Student: An arginine juts from a helix of our target, a DUF7768 domain-containing protein from Eubacteriales, toward a nanobody binder.

The target reads: MIYICSPYAGNTEDNTAFARQACGYAIRQGAVPLAPHLLYPQILNDSVPEEREIGIRLGLDILERCEELWICGDRMSAGMKRETAYAKARGIPVRRIPVCEIMGNQTVQELGKGIREGLETSQSHQKNVQLGM

The starting nanobody reads: QVQLVESGGGLVQAGGSLRLSCAASGSTISSYDMGWYRQAPGKQRELVAVIYANIVIDYADSVEGRSTISSDNAKNTVYLQLSSLKPEDTAVYYCNAGDAKSLNYLGRKHYWGQGTQVTVSS

Computed backbone of the complex, before any changes:
Amino acid sequence: MIYICSPYAGNTEDNTAFARQACGYAIRQGAVPLAPHLLYPQILNDSVPEEREIGIRLGLDILERCEELWICGDRMSAGMKRETAYAKARGIPVRRIPVCEIMGNQTVQELGKGIREGLETSQSHQKNVQLGM
Amino acid sequence: QVQLVESGGGLVQAGGSLRLSCAASGSTISSYDMGWYRQAPGKQRELVAVIYANIVIDYADSVEGRSTISSDNAKNTVYLQLSSLKPEDTAVYYCNAGDAKSLNYLGRKHYWGQGTQVTVSS
């Protein structure tokens, strides 16, 4: 399993869409992606201190079980820095995947089309899903 | 069961610094998510800083860049360094040990010290 490390806070709609693209990239590389910030913000409210603590612990417990952490994109958020620090301290390999590989200059059209078809199928079953961390 | 004793509070001028200490006994701090909270008169207790799994640090926005939480496992002690202190930092500061295992079951146990007073004069 590969831990998908990407931004969430701030522009959550754009960041969530990017996280889906990063998961799509990982699938095409033959990896099993896991992105907690696509799930737990639907369940936990980061503005409630106890729920923020639970969310941080859940993310770290998942990361501990991953084979690698992939830093997806060119930006490092505070949450991404915490996750990366944990991975390095635990000896979990860290790899950076730049935006151009996730969006794919050599496969931009094919990647976008394939991911869009997959995401449209998933989105038709997941109306109004809010994803965050 | 862990017992926590805070120290290092006191009266300090605005812009000053303090180092708070939390000595733990009865259990090793590495078994807990160790943190600092504060409560001003008439207000709810609020998070200041927490170390999760001895590695990951989270700070409240109000103290980001002005505080450093650290631990010394050999001394079984957690520290909070506060700098650039403001009158609104005046509060009783509490050390907390959160049972890391209880997070997986909802309703985690917290162990509290008795607190140390920090007063920042203008």

What surrounds that arginine?

Tutor: Target Arg57 lies among Glu53, Ile56 and Leu60, near a helix bearing Tyr86, Ala89 and Arg90. Numbering is sequential along each chain, and the parent is the best design so far. All structures and outcomes here are computed, not measured.

Student: Binder Val56 touches target Leu60, Arg82 and Tyr86, Ala100 grazes target Arg57, and Arg108 pairs with target Glu53. How do V56W, A100N and R108Y affect the bound state?

Tutor: It is predicted to be destabilised, with no reliable pose. Tryptophan may crowd the site, and tyrosine cannot keep the salt bridge.

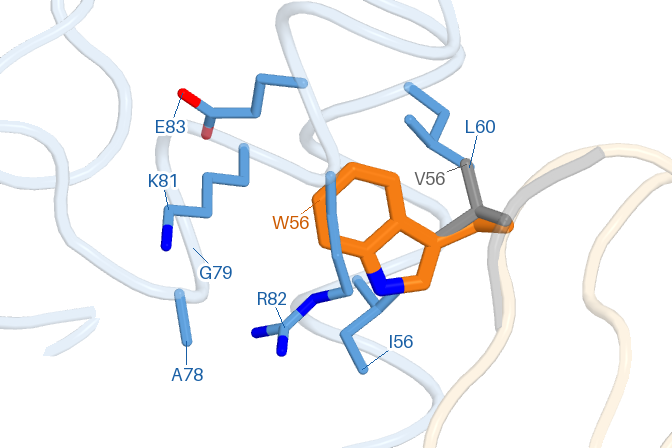
V56W overlaid on the parent's pose, old side chain gray and new orange, with target Leu60 and Arg82 in blue. Dashes in these pictures mark polar contacts in a single prediction; the text goes by what most predictions agree on, which may be fewer bonds.

Student: Binder Asp33 forms a salt bridge with target Arg57, which Ala100 grazes. Would D33N with A100S hurt the grip?

Tutor: Yes, predicted binding weakens, and placement becomes uncertain. Asparagine keeps aspartate's shape, so the missing charge is a likely cause.

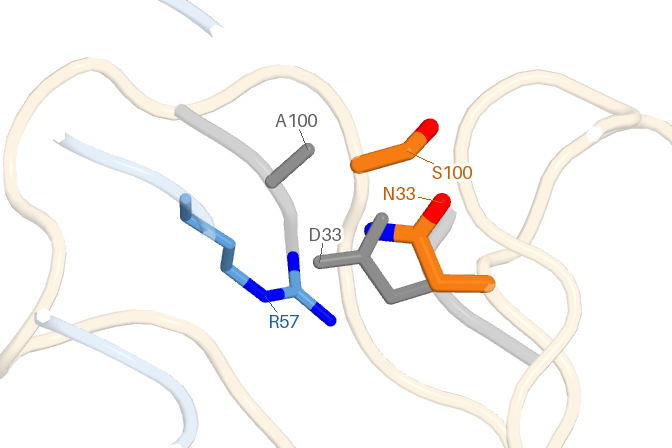
D33N and A100S with target Arg57.

Student: Binder Tyr52 touches target Glu53 and Ile56, Ala53 grazes target Arg57 and Tyr86, and Ile55 covers target Tyr86, Ala89 and Arg90. Would Y52S, A53V and I55L improve our hit?

Tutor: No, a predicted setback, without a dependable pose. Losing the ring may leave a gap, though any of the three could contribute.

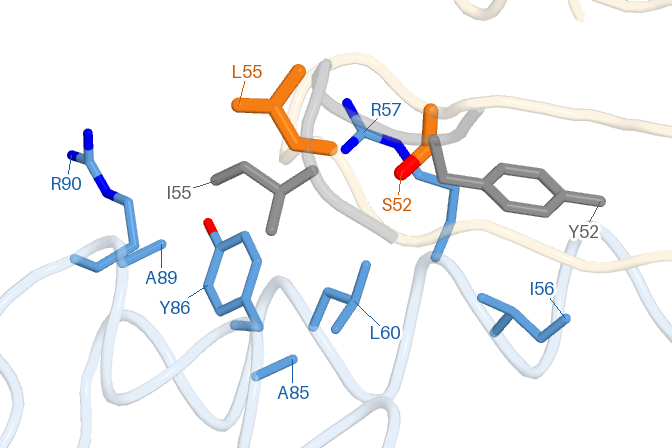
Y52S and I55L overlaid on the parent's pose, with target Ile56 and Tyr86.

Student: Is Y52F, changing that ring against target Glu53 and Ile56, beneficial?

Tutor: Yes, it is predicted to help, and becomes the parent. Phe52 keeps both contacts and adds target Arg57 and Leu60, although binder Arg108 loses its salt bridge. Without the hydroxyl, the ring probably settles better against nonpolar side-chain carbons.

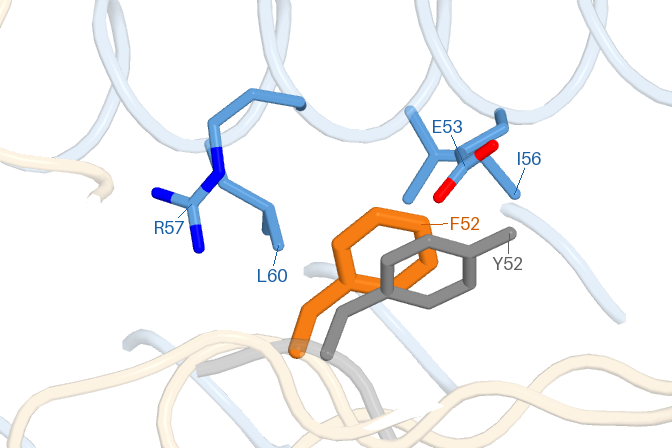
Y52F with target Glu53, Ile56, Arg57 and Leu60.

Student: Binder Ala53 brushes target Arg57 and Tyr86, while Gly107 has no lasting contact. Is A53S with G107E a downgrade?

Tutor: No, a large predicted upgrade, and both carry forward. Ser53 hydrogen-bonds to target Arg57, while Glu107 finds no steady partner. The bond is a plausible reason, but neither substitution is tested alone.

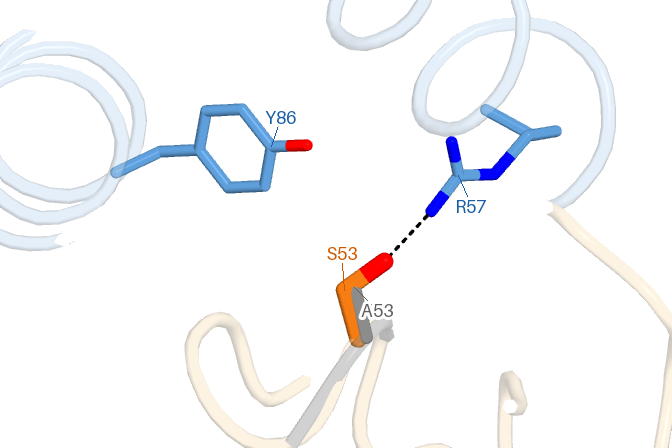
A53S with target Arg57 and Tyr86.

Student: Binder Phe52 has its four partners, Tyr59's backbone bonds to target Arg52, and Leu103 grazes target Arg65. Do F52E, Y59V and L103M leave binding better or worse?

Tutor: Far worse, as modelled. Glu52 reaches target Arg57, Arg90 and Tyr86, and Val59 keeps the backbone bond, but the pose shifts. Binder Ser53 loses its bond and Asp33 nears the like-charged target Glu53. New salt bridges apparently cannot replace the ring's packing.

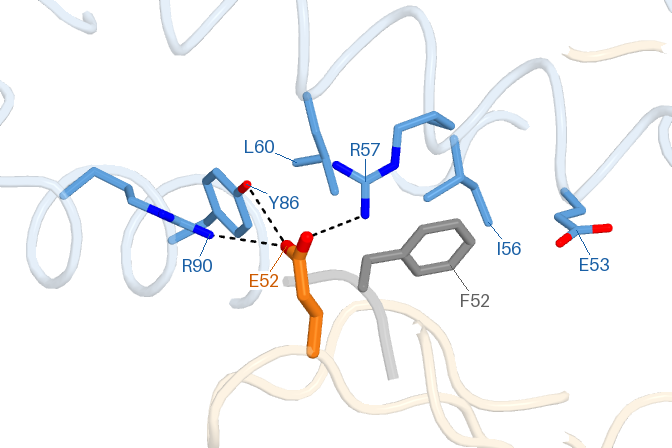
F52E with target Arg57, Tyr86 and Arg90.

Student: Binder Asp33 pairs with target Arg57, and Tyr105 rests on target Leu58. What do D33N and Y105H do to the bound state?

Tutor: They strongly destabilise it in the prediction, leaving no trustworthy pose. Neutralising Asp33 is again suspect, perhaps compounded by the smaller ring at 105.

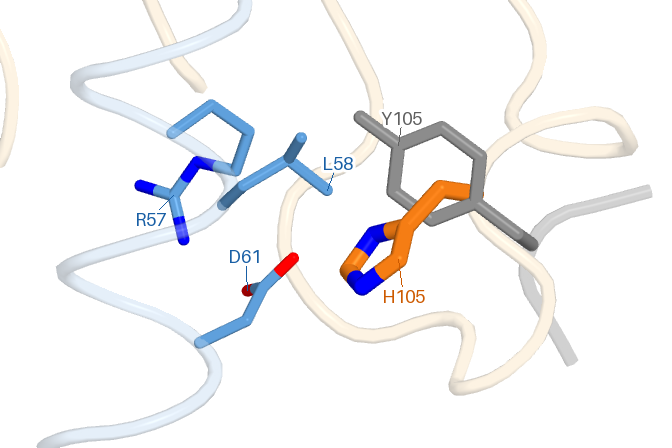
Y105H overlaid on the parent's pose, with target Leu58 and Asp61.

Student: Would F52Y, I55T and Y105H hurt the grip? They alter the four-contact ring, the isoleucine on target Tyr86, Ala89 and Arg90, and the tyrosine on target Leu58.

Tutor: Yes, predicted binding weakens greatly. Tyr52 retains only target Ile56 and Leu60, Thr55 only target Ala89, and His105 nothing steady. Thinner packing at all three probably adds up.

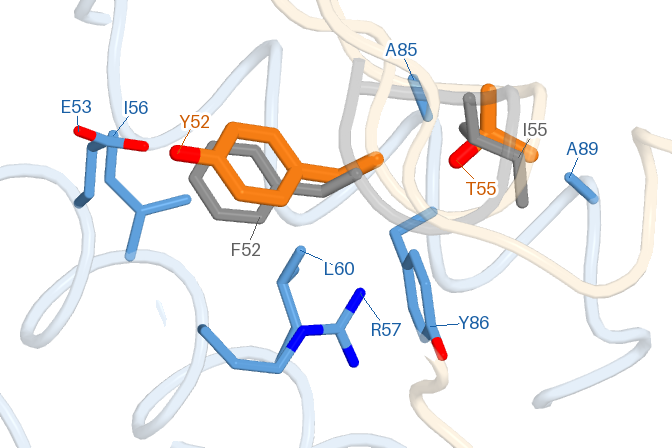
F52Y and I55T with target Ile56, Leu60 and Ala89.

Student: Binder Asp33 and Asp58 pair with target Arg57 and Arg52 respectively, and Val50 skims target Glu53. Would D33Q, V50H and D58W improve on the parent?

Tutor: No, a major predicted setback, with no clear placement. Removing both acids probably sacrifices both salt bridges.

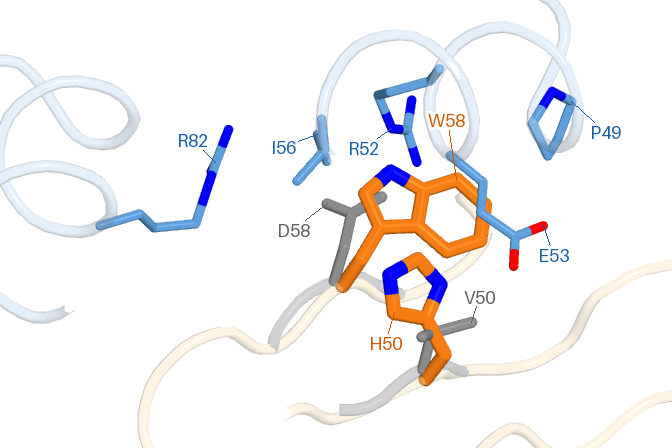
D58W and V50H overlaid on the parent's pose, with target Arg52 and Glu53.

Student: Binder Ser30 and Gly98 lack steady contacts, and Ala100 brushes target Arg57 and Asp61. Are S30T, G98L and A100V beneficial?

Tutor: Yes, by prediction, and this mutant becomes the parent. Val100 packs against target Arg57, while Thr30 and Leu98 remain unengaged. Valine may fill a small gap, though the credit belongs to the trio.

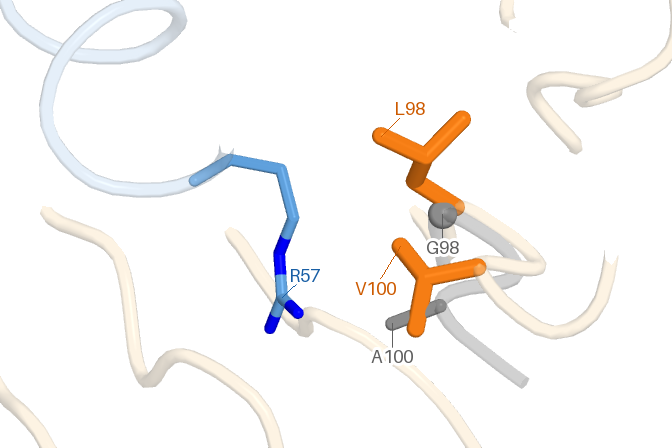
A100V and G98L with target Arg57.

Student: Binder Asp33 and Phe52 both meet target Arg57, and Leu103 now rests on target Arg65. Is the D33E, F52W and L103W mutant a downgrade?

Tutor: Yes, a steep predicted downgrade, and the pose is unresolved. The charge survives, but all three side chains grow, which may spoil a close fit.

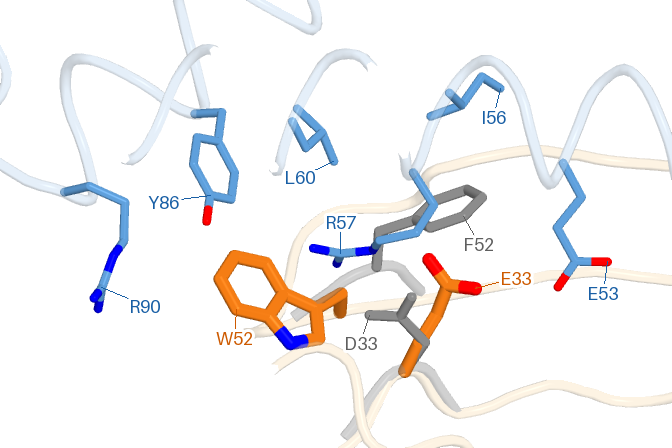
F52W and D33E overlaid on the parent's pose, with target Glu53 and Arg57.

Student: Binder Ile55 covers target Tyr86, Ala89 and Arg90. Is I55L better or worse?

Tutor: Worse, as computed. Leu55 keeps the first two but loses Arg90. These side chains are isomers, so the position of the branch seems to matter.

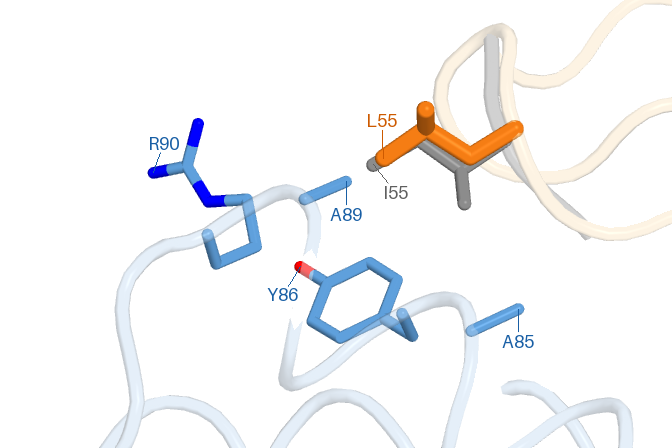
I55L with target Tyr86, Ala89 and Arg90.

Student: Binder Phe52 and Val100 both lean on target Arg57. How would you characterise the impact of F52I with V100F?

Tutor: The modelled bound state is greatly destabilised. Phe100 still touches Arg57, but Ile52 keeps only target Ile56, and binder Asp33 approaches target Glu53. A branched chain probably cannot span what the flat ring covers.

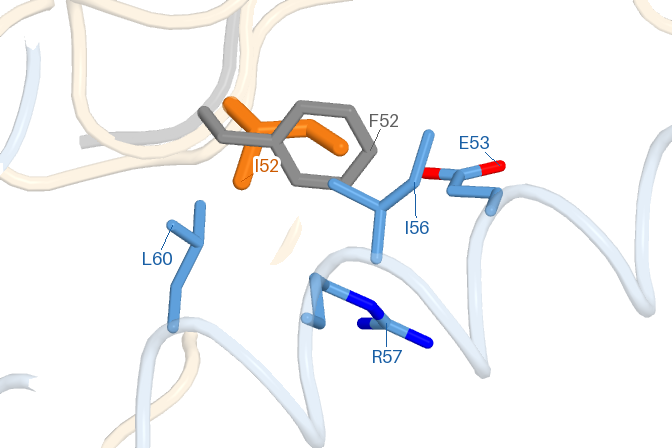
F52I with target Glu53, Ile56, Arg57 and Leu60.

Student: Would D33S alone, at the salt bridge to target Arg57, hurt the grip?

Tutor: Yes, predicted binding falls sharply, and no convincing pose remains. This isolates binder Asp33, suggesting that its charge pairing anchors the interface.

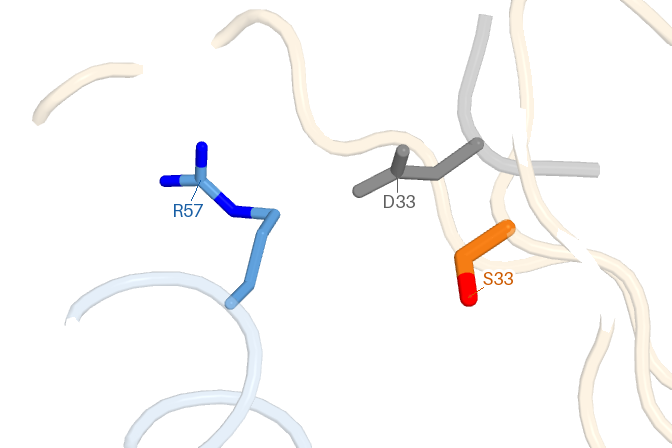
D33S with target Arg57.

Student: Binder Ile55 and Val56 share target Tyr86, while Arg108 now pairs with target Asp61, close to Arg57. Would I55M, V56F and R108H improve our hit?

Tutor: No, a large predicted setback. Met55 trades target Arg90 for Ala85, Phe56 adds target Ile56, and His108 touches target Arg57 without the salt bridge. Those losses may outweigh the gains, which include binder Asp61 pairing with target Arg52.

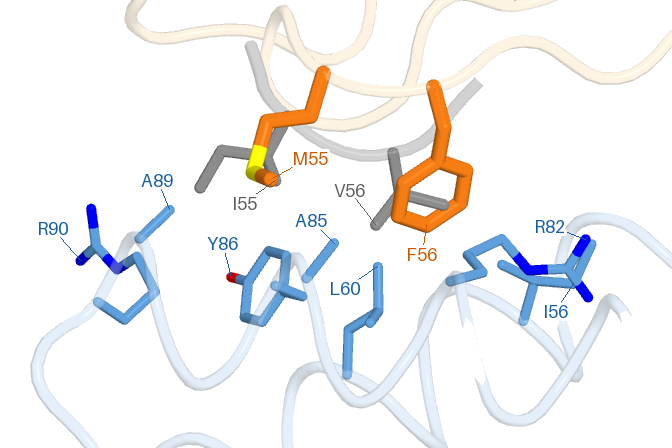
V56F and I55M with target Ile56, Ala85 and Tyr86.

Student: Binder Phe52 has its four partners, Asn54 has none, and Leu103 meets target Arg65. Can F52Y, N54G and L103W be regarded as beneficial?

Tutor: No, they are predicted to be detrimental. Trp103 keeps Arg65 and Gly54 stays unengaged, but Tyr52 loses target Glu53. The hydroxyl again seems to fit less well.

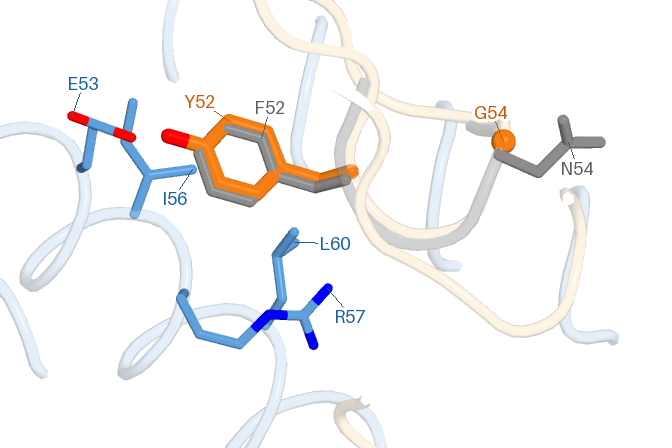
F52Y and N54G with target Glu53 and Leu60.

Student: Is F52R with L103E, replacing that same ring and the leucine on target Arg65, a downgrade?

Tutor: Yes, a severe one in the prediction. Arg52 of the binder pairs with target Asp61, and Glu103 with target Arg65. However, the pose shifts, breaking binder Ser53's bond and pulling Val56 off target Leu60. Charge again seems a poor substitute for shape.

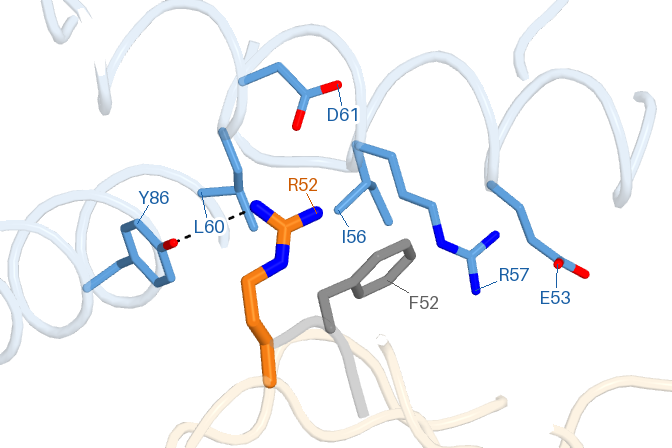
F52R with target Asp61 and Tyr86.

Student: Binder Thr30 and Leu98 have no lasting target contacts. Do T30S and L98I leave binding better or worse?

Tutor: Neither; predicted binding is about equal, so the parent stays. Both positions remain unengaged, which may explain the tolerance, although binder Tyr105 slips off target Leu58.

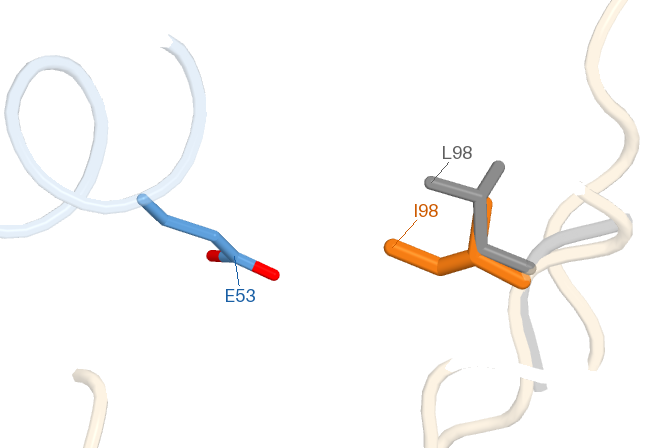
L98I with target Glu53.

Student: Which design is best overall?

Tutor: The one carrying S30T, Y52F, A53S, G98L, A100V and G107E, predicted to be far better than the start, with a confidently modelled interface.

Its sequence is: QVQLVESGGGLVQAGGSLRLSCAASGSTITSYDMGWYRQAPGKQRELVAVIFSNIVIDYADSVEGRSTISSDNAKNTVYLQLSSLKPEDTAVYYCNALDVKSLNYLERKHYWGQGTQVTVSS

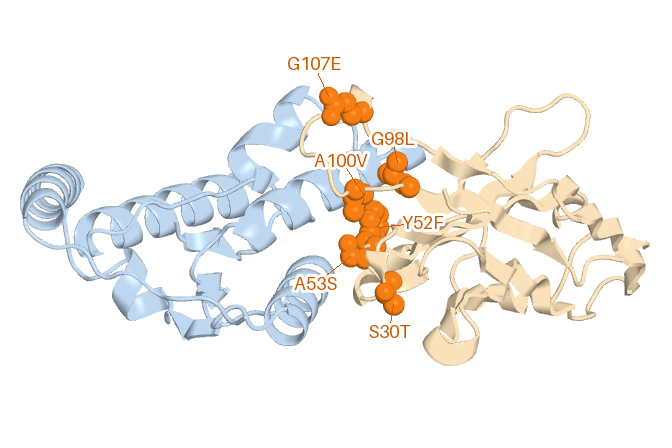
The final complex, target pale blue and binder pale orange, with side chains changed from the start as orange spheres.

Student: What does this target want from a binder?

Tutor: The predictions favor surrounding target Arg57 with an aspartate at binder position 33, a phenylalanine at 52, a hydrogen-bonding serine at 53 and a compact valine at 100, though the last two are never tested alone. Binder Ile55 and Val56 supply branched nonpolar packing around target Tyr86. Binder Asp58 pairs with target Arg52, and binder Tyr105 and Arg108 engage target Asp61.

They disfavor replacing Asp33, changing the ring at 52 or reshaping Ile55, and new salt bridges do not appear to repay lost packing.